# Nanobody contacts on a hydrogenase maturation protease

The site on this hydrogenase maturation protease from Actinomycetota posed a problem of mixed chemistry. Aromatic and aliphatic side chains lay among charged ones and exposed backbone groups, so a binder had to cover nonpolar surface without stranding polar atoms away from water. Nothing was measured in the lab: structures and outcomes alike were computed predictions.

Target sequence: MRVLVCGVGYRFLRDGALGPYMSDTLSARATERVEVEDLGYHPVGFTQNLQERPDYDRIVFVAAVDRGRAPGTIKAYRYDHCLPSSKEVQERVGDSVTGSISLDNLLIVSEAFKALPDDVWVVEVEPADETWGEGFSPIVEAKLPEITETIWNLTKP

Starting nanobody: AVQLQASGGGFVQPGGSLRLSCAASGFTVNDYNMNWFRQAPGKEREFVSEILPGSDVTYYADSVKGRFTISRDNSKNTVYLQMNSLRAEDTATYYCAKSEFYISSGRETYYWGQGTQVTVSS

In silico complex, binder last:
């Protein structure tokens, strides 16, 4: 089983840097079977980068995502591969050029281009602080071991 | 078809213990966020505990933290809630649930099992 762990985010948005941070730190634990990458955060560019690589059996995404949960909440779930209307997909492609980072747009655009395997997992962490800057909020920093454990367990067959 | 069967409820004295079981069929419990909720008469259903897929990461409501433990036995496709130091206010119908998150709608959805009654009284 060939697995890609993929961090999504932007390195200078404090908790919003979680994805790239996890890609950097988990790279040291990469194996022949489990690759760890940061393929960018722009939906079209990400899709193109992914399509240039071998097929994976599973992709595990990790990102800080504001869902209105309590800060530091970790959620893990399977992506359902459901697409919204063609009009909404086109709108999300357009919105991605405004510089906004959206895991949802990245997933929907990649799915619309048929770039994803059937087995896709998402690990989301609710941010406490996504202002410009470096370093995690104390809440998210304290969760890093649990986030790491969750990601790594999802790479097992 | 997705089915969740909660069991193990009953009558217990304050300070006592119970273990609830939630046997699942139609899906693998280790692949989903699994939850316990409870509902007392005349109140809204409230969160009790959650266990994340593929991990030992757990969450608890403040009112039960330190007294309740959620766990999973993958070989039996079953989730448990060990309830210790029970109090009268723990009296409720307890429900287990599978949760899923749908990206396109941005919504978390719960799939509920049948409840099991827990009554704590002297």
């Amino acid at each position: 089983m060939r697995v890609l762990v993929c961090g999504v985010g932007y390195r200078f948005l404090r908790d919003g840097a979680l994805g790239p941070y996890m890609s950097d730190t988990l790279s040291a634990r990469a194996t022949e079977r489990v690759e760890v990458e940061d393929l960018g955060y722009h939906p079209v560019g990400f899709t193109q980068n992914l399509q240039e690589r071998p097929d994976y059996d599973r992709i595990v995404f990790v990102a800080a995502v504001d869902r209105g949960r309590a800060p530091g909440t970790i959620k893990a779930y399977r992506y359902d591969h459901c697409l919204p209307s063609s009009k909404e997909v086109q709108e999300r492609v357009g919105d991605s050029v405004t510089g906004s980072i959206s895991l949802d747009n990245l997933l929907i655009v990649s799915e619309a281009f048929k770039a994803l395997p059937d087995d896709v997992w998402v690990v989301e962490v609710e941010p406490a602080d996504e202002t410009w800057g470096e370093g995690f909020s104390p809440i998210v920093e304290a969760k890093l071991p649990e986030i790491t454990e969750t990601i790594w367990n999802l790479t097992k067959p | 078809a997705v089915q969740l069967q909660a069991s193990g409820g009953g009558f217990v004295q304050p300070g006592g213990s119970l273990r609830l079981s939630c046997a699942a069929s139609g899906f693998t419990v280790n692949d989903y966020n699994m939850n316990w909720f409870r509902q007392a008469p005349g109140k809204e259903r409230e969160f009790v505990s959650e266990i994340l897929p593929g991990s030992d990461v757990t969450y608890y409501a403040d009112s039960v933290k330190g007294r309740f433990t959620i766990s999973r036995d993958n070989s039996k496709n079953t989730v448990y809630l060990q309830m210790n130091s029970l109090r009268a206010e723990d009296t409720a119908t307890y429900y287990c649930a599978k949760s899923e998150f749908y990206i396109s709608s941005g919504r978390e959805t719960y799939y509920w099992g049948q409840g099991t009654q827990v009554t704590v009284s002297s």

Residues were numbered sequentially along each chain, without an antibody numbering scheme. All three binding loops, CDR1 to CDR3, initially touched the target strand that included Ile74 to Tyr77. Each mutant was made from the running best and compared with it.

## CDR1 and CDR3 along the target strand

N33Y replaced the binder's Asn33, which hydrogen-bonded to the backbone of target Ala76. Scoring this mutant suggested poorer binding. It could not be placed on the target with confidence, so its contacts were unknown, but a tyrosine ring may have been too bulky so near the strand.

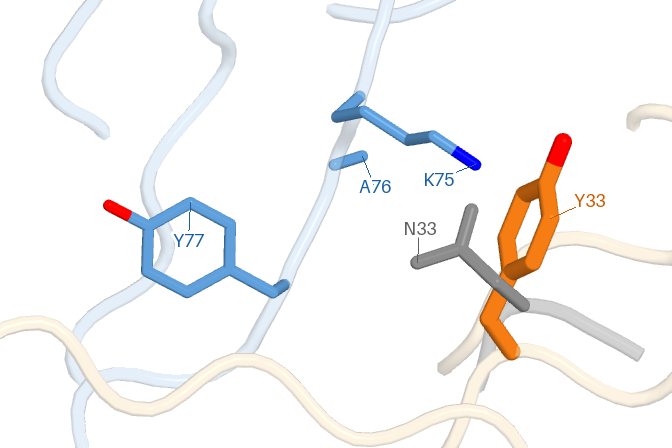
N33Y beside target Lys75, Ala76 and Tyr77, with the old side chain in gray, the new one in orange and target residues in blue. The close-ups each come from a single predicted structure, whose polar contacts are dashed; the text goes by what most predictions agree on, which may be fewer bonds.

F101R put a positive charge in CDR3, where the binder's Phe101 had rested against target Arg67 and Tyr77. The predicted verdict on binding was unfavorable. No reliable pose emerged. Arginine plausibly gave up ring packing while bringing a like charge toward target Arg67.

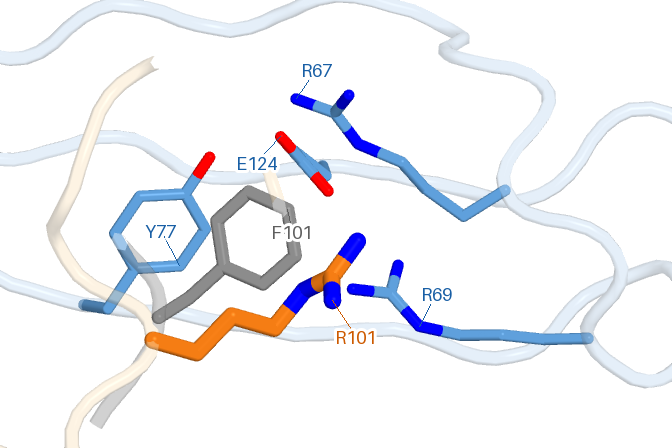
F101R with target Arg67, Arg69, Tyr77 and Glu124.

F101W offered a larger ring to the same target pair, Arg67 and Tyr77. The substitution was computed to be neutral for binding and was not kept. Tryptophan retained both contacts, and binder Ser104 gained one with target Pro84. The position apparently accepted another large aromatic without rewarding the extra area.

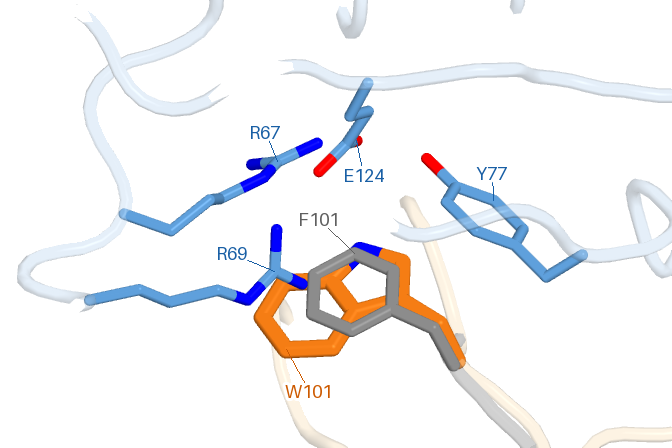
F101W with target Arg67, Arg69, Tyr77 and Glu124.

## CDR2 and neighbouring CDR1

E50G removed the side chain of binder Glu50, which formed a salt bridge with target Lys75. Predicted affinity went down. The binding geometry became uncertain, perhaps because glycine left nothing to meet the lysine and also loosened the binder's backbone.

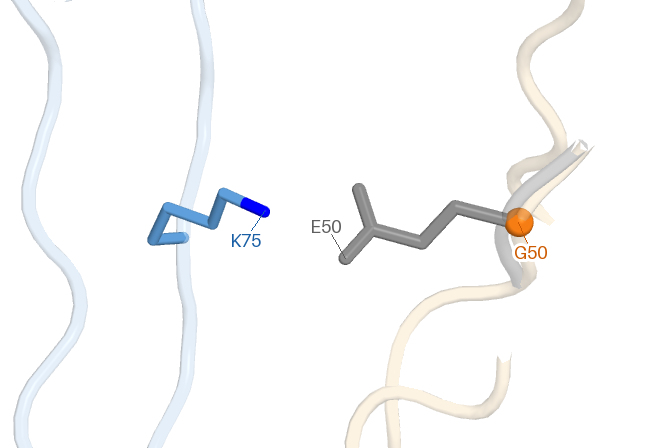
E50G near target Lys75, with the mutant laid onto the earlier design's pose.

L52F and P53E came together in CDR2, where Leu52 had touched target Ile74 and Pro53 had lain against target Ala76 and Trp121. Scoring the pair suggested weaker binding. The mutant had no dependable placement. Crowding by phenylalanine or a charge on nonpolar surface could have been responsible, but the two effects could not be separated.

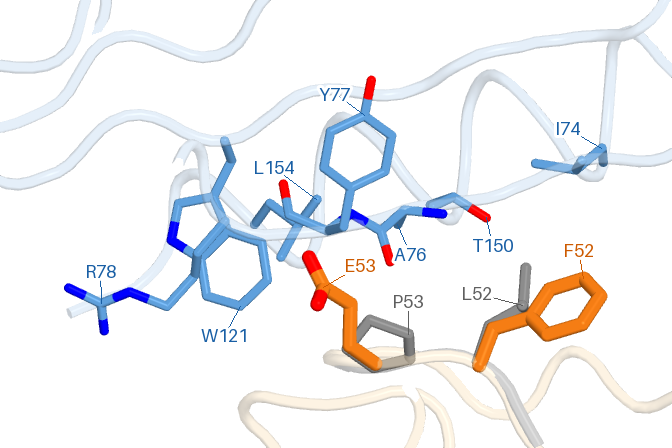
L52F and P53E near target Ile74, Ala76, Trp121 and Thr150, with the mutant laid onto the earlier design's pose.

Y32E changed the binder's Tyr32, a CDR1 residue with no consistent target contact. The computed verdict was neutral, and the running best stayed as it was. Glutamate found no steady partner either, although binder Ser104 picked up target Pro84. The position probably tolerated such different chemistry because it contributed little to the interface.

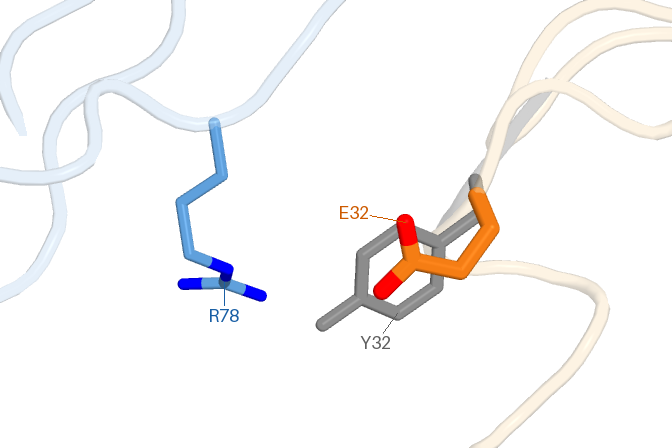
Y32E with target Arg78.

P53H altered binder Pro53 alone, at its contact with target Ala76 and Trp121. The substitution was predicted to be unfavorable for binding. New contacts could not be assigned reliably. Proline's compact, nonpolar ring may have both fitted this surface and shaped the CDR2 turn, roles that a larger polar residue would fill poorly.

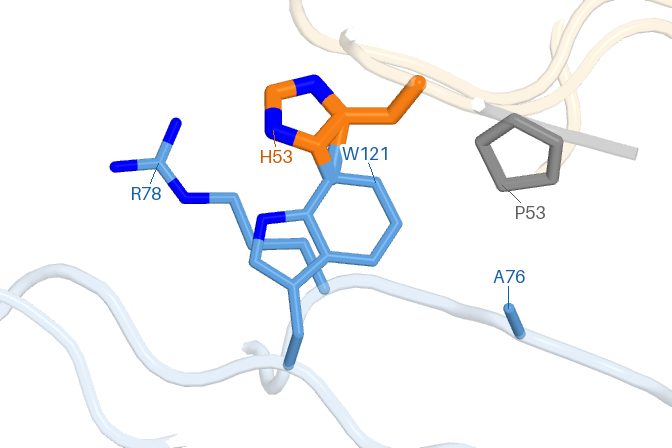
P53H with target Ala76, Arg78 and Trp121.

V57Q lengthened the binder side chain that sat against Glu146 on a target helix. Predicted affinity fell. The complex was left without a trustworthy pose. Although glutamine can donate hydrogen bonds to acidic residues, the short, branched valine may have fitted here at a smaller cost in flexibility.

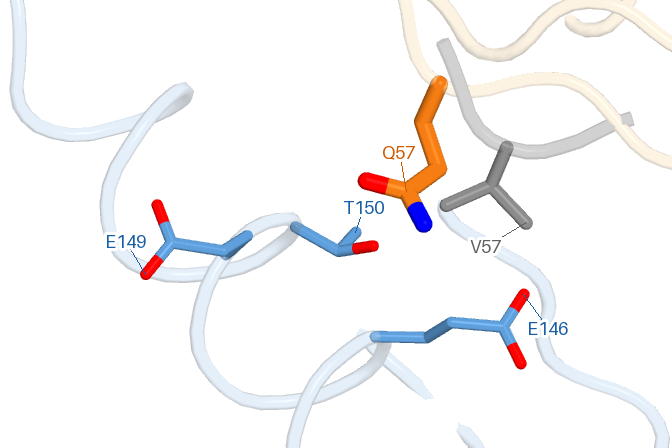
V57Q with target Glu146, Glu149 and Thr150.

## The CDR3 patch and its surroundings

D31Y and F101E were combined, replacing binder Asp31, which touched target Trp121, and binder Phe101, which touched target Arg67 and Tyr77. Scoring this mutant suggested poorer binding. Its position on the target was unresolved. Loss of the ring at binder position 101 was a plausible cause, though a contribution from D31Y could not be excluded.

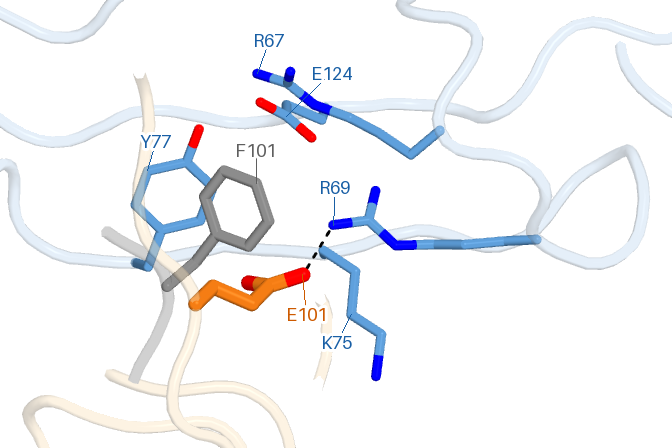
F101E with target Arg67, Arg69, Lys75 and Tyr77.

F101H set a smaller, more polar ring where the binder's phenylalanine had met target Arg67 and Tyr77. The modelled verdict on binding was unfavorable. No convincing arrangement of the complex was found. Taken with the tryptophan mutant, this implied that aromaticity alone was insufficient and that a broad nonpolar face mattered.

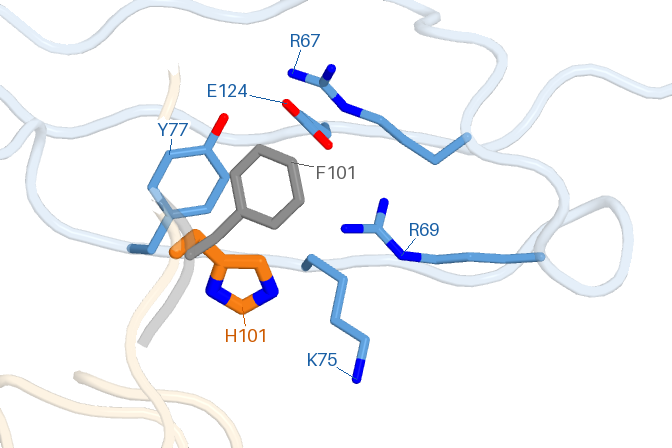
F101H with target Arg67, Arg69, Lys75 and Tyr77.

S104R enlarged the binder's Ser104, which only grazed target Cys82, Pro84, Arg92 and Ile108. The substitution was computed to be unfavorable for binding. The resulting pose was too uncertain to interpret. Serine's light contacts need not have meant spare room, and arginine may have been crowded or repelled by target Arg92.

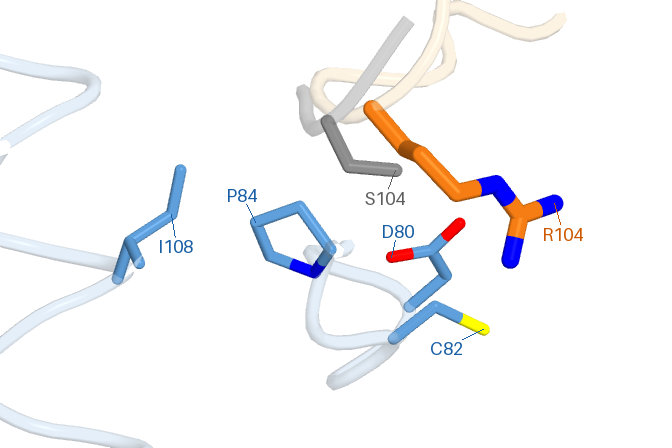
S104R with target Asp80, Cys82, Pro84 and Ile108.

## The CDR2 turn at the target's C-terminus

G54R added a long, charged side chain at binder Gly54, whose backbone hydrogen-bonded to target Asn153. Predicted affinity went up sharply, and this mutant became the running best. Arg54 kept the backbone bond, lay against target Leu154 and hydrogen-bonded to the backbone of target Lys156. Binder Tyr59 also gained a contact with target Thr73.

Arginine's reach probably explained the gain, since its aliphatic stem could cover the end of the helix while its polar tip found a backbone partner. Those contacts apparently outweighed the nearby like charge of target Arg58.

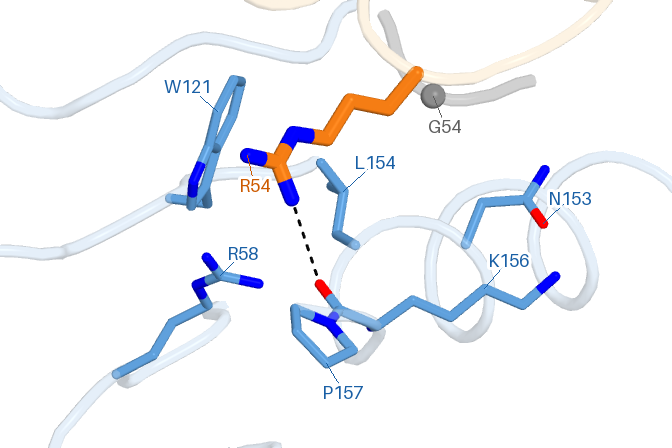
G54R with target Arg58, Trp121, Asn153, Leu154 and Lys156.

## Around target Tyr77 and Trp121

N33Y was paired with I103S on the design carrying Arg54. Binder Asn33 had bonded to the backbone of target Ala76, while binder Ile103 had nestled among target Tyr77, Tyr79, Asp104, Leu107 and Ile108. Scoring the pair suggested much poorer binding. The mutant could not be positioned reliably. Serine would be expected to fill that largely hydrophobic pocket badly, but N33Y had already been unfavorable alone, so the share due to I103S was unknown.

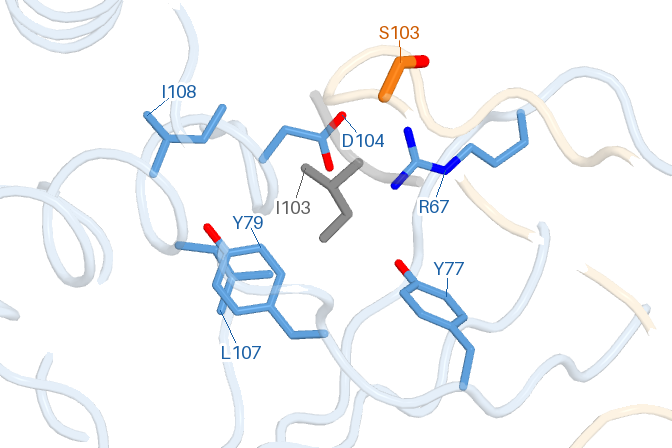
I103S among target Tyr77, Tyr79, Asp104, Leu107 and Ile108, with the mutant laid onto the earlier design's pose.

F101P exchanged the binder ring lying on target Arg67 and Tyr77 for proline. The predicted verdict was strongly unfavorable. Proline still touched Tyr77 but no longer reached Arg67, and binder Ile103 lost its contact with target Ile108. Besides offering less surface, proline may have constrained CDR3 in a way that disturbed the nearby pocket contact.

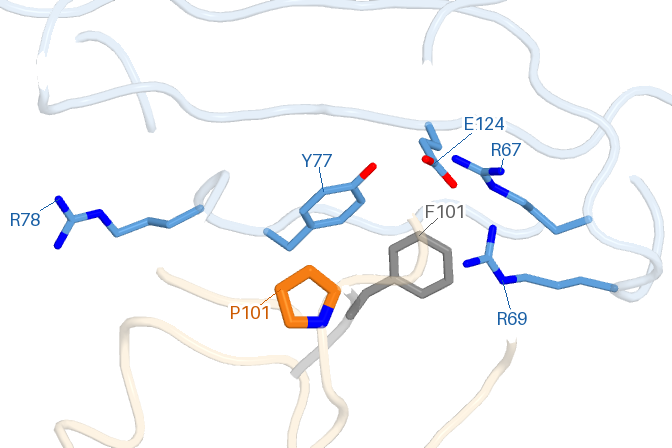
F101P with target Arg67, Arg69, Tyr77 and Arg78.

F101D placed a short acidic side chain at the same binder position, facing target Arg67 and Tyr77. The substitution was modelled as unfavorable for binding. Aspartate touched target Arg78 and Asp80 instead. Binder Tyr102 left target Asp80, hydrogen-bonded to Arg67, settled against Tyr77 and made a backbone-to-backbone bond with Arg78. Meanwhile binder Ile103 lost target Tyr79 and Asp104. The loop seemed to have shifted, with its new hydrogen bonds failing to repay the lost packing.

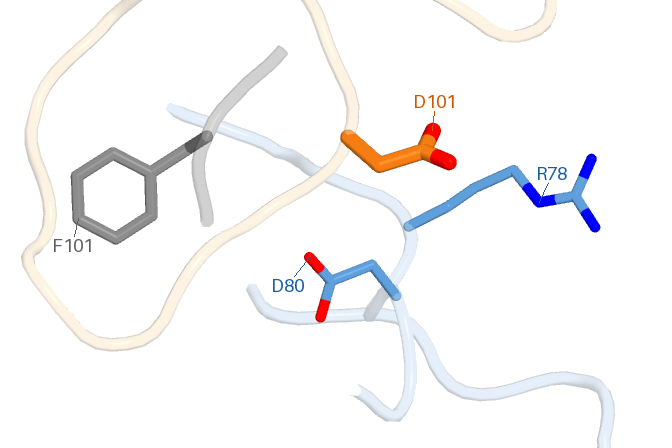
F101D near target Arg78 and Asp80, with the old binder laid onto the new pose.

D31I and R54I made two charged binder positions hydrophobic. Asp31 by then only brushed target Trp121, while Arg54 engaged target Asn153, Leu154 and Lys156 close to Arg58. Predicted affinity went down. Binder Ile31 packed against target Trp121, and binder Ile54 against target Asn153 and Leu154, but both hydrogen bonds at position 54 were gone. Their loss may have cost more than was gained from packing and the removal of a like charge, although neither substitution was tested alone.

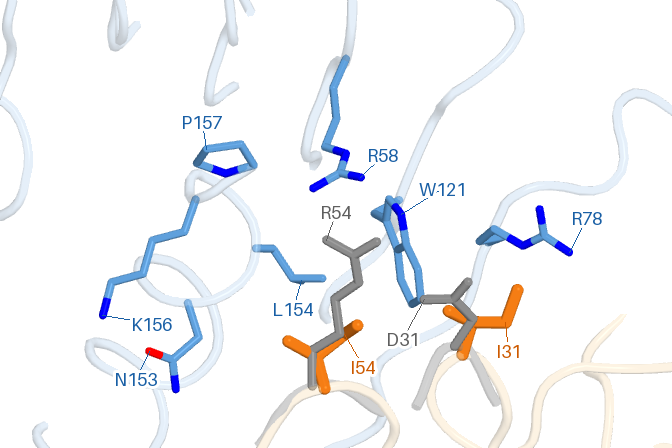
R54I and D31I with target Arg58, Trp121, Asn153, Leu154 and Lys156.

## Around target Lys75

E50Y and Y102K replaced binder Glu50, salt-bridged to target Lys75, and binder Tyr102, which leaned on target Asp80. Scoring this mutant suggested better binding, and both substitutions joined G54R in the running best. Tyr50 lay along target Lys75 and hydrogen-bonded to the backbone of target Ile74. Lys102 made only glancing contact with target Asp80, and binder Tyr59 gained a hydrogen bond to the backbone of target Gly72.

A lysine offers a nonpolar stem as well as a charge, and tyrosine may have used that stem while binder Glu108 still paired with the charge. This would fit the result with glycine, which offered neither interaction, but the gain could be credited only to the two substitutions together.

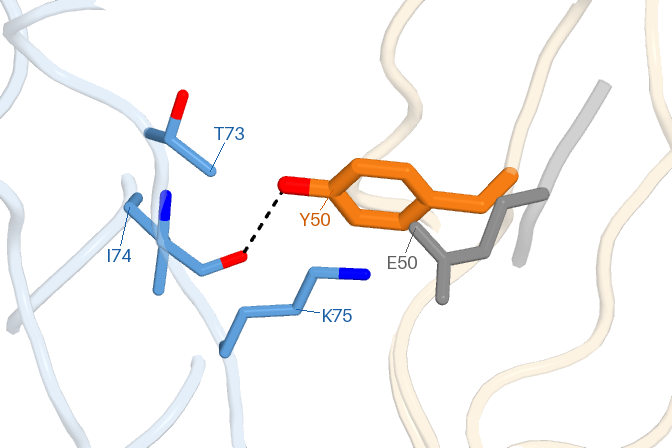
E50Y with target Thr73, Ile74 and Lys75.

N33I put a branched, nonpolar side chain in place of binder Asn33 and its hydrogen bond to the backbone of target Ala76. The predicted verdict was favorable, and the substitution was carried forward. Ile33 rested against target Lys75, while binder Ser104 gained a contact with target Pro84 and a backbone hydrogen bond to target Arg92. The original hydrogen bond was evidently dispensable in this design. Isoleucine probably covered the lysine's stem without the bulk of tyrosine, though the two were tried in different backgrounds.

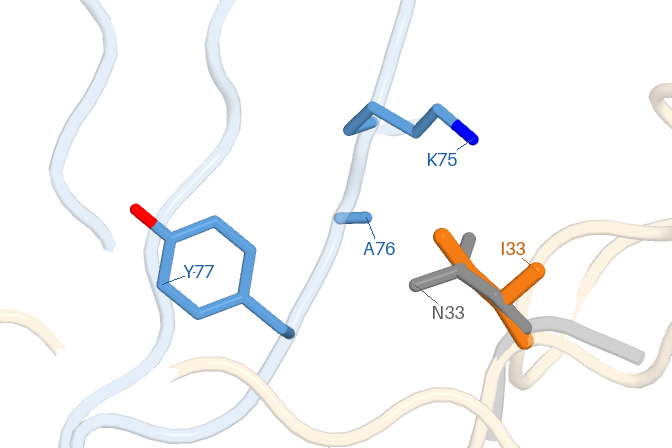
N33I with target Lys75, Ala76 and Tyr77.

## The interface as a whole

The best design overall carried N33I, E50Y, G54R and Y102K. Its predicted binding was far better than that of the starting nanobody, and its interface was modelled with confidence.

Final nanobody: AVQLQASGGGFVQPGGSLRLSCAASGFTVNDYIMNWFRQAPGKEREFVSYILPRSDVTYYADSVKGRFTISRDNSKNTVYLQMNSLRAEDTATYYCAKSEFKISSGRETYYWGQGTQVTVSS

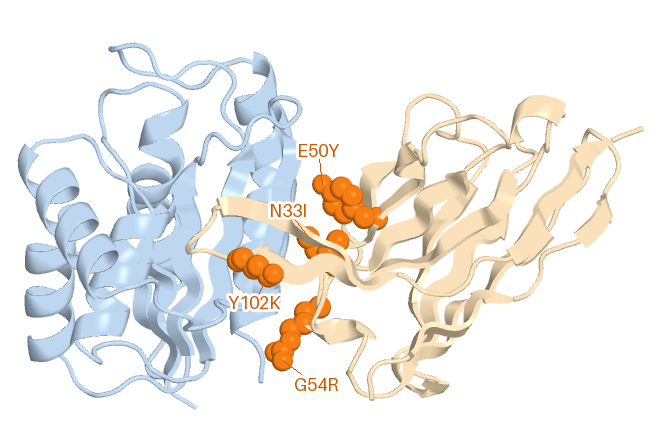
The final complex, with the target in pale blue, the binder in pale orange and side chains that differ from the start as orange spheres.

Along the target strand, the predictions favored surrounding Lys75 with nonpolar surface while keeping a partner for its charge. On the binder, this meant a medium-sized aliphatic residue at 33, tyrosine at 50 (tested only alongside Lys102) and the unchanged Glu108. At the target's C-terminal end they favored arginine at binder position 54, which could both pack and reach the target backbone.

In CDR3 they favored a large, nonpolar aromatic at 101, either phenylalanine or tryptophan, with Ile103 retained in the target's hydrophobic pocket. The binder's compact Pro53, Val57 and Ser104 each fared better than the replacements tried. Leu52 also stayed in contact, though like Ile103 it was never changed alone.

The binder choices to avoid, by these predictions, were tyrosine at 33, glycine at 50, larger polar side chains at 53, 57 and 104, and histidine, proline or a charged residue at 101.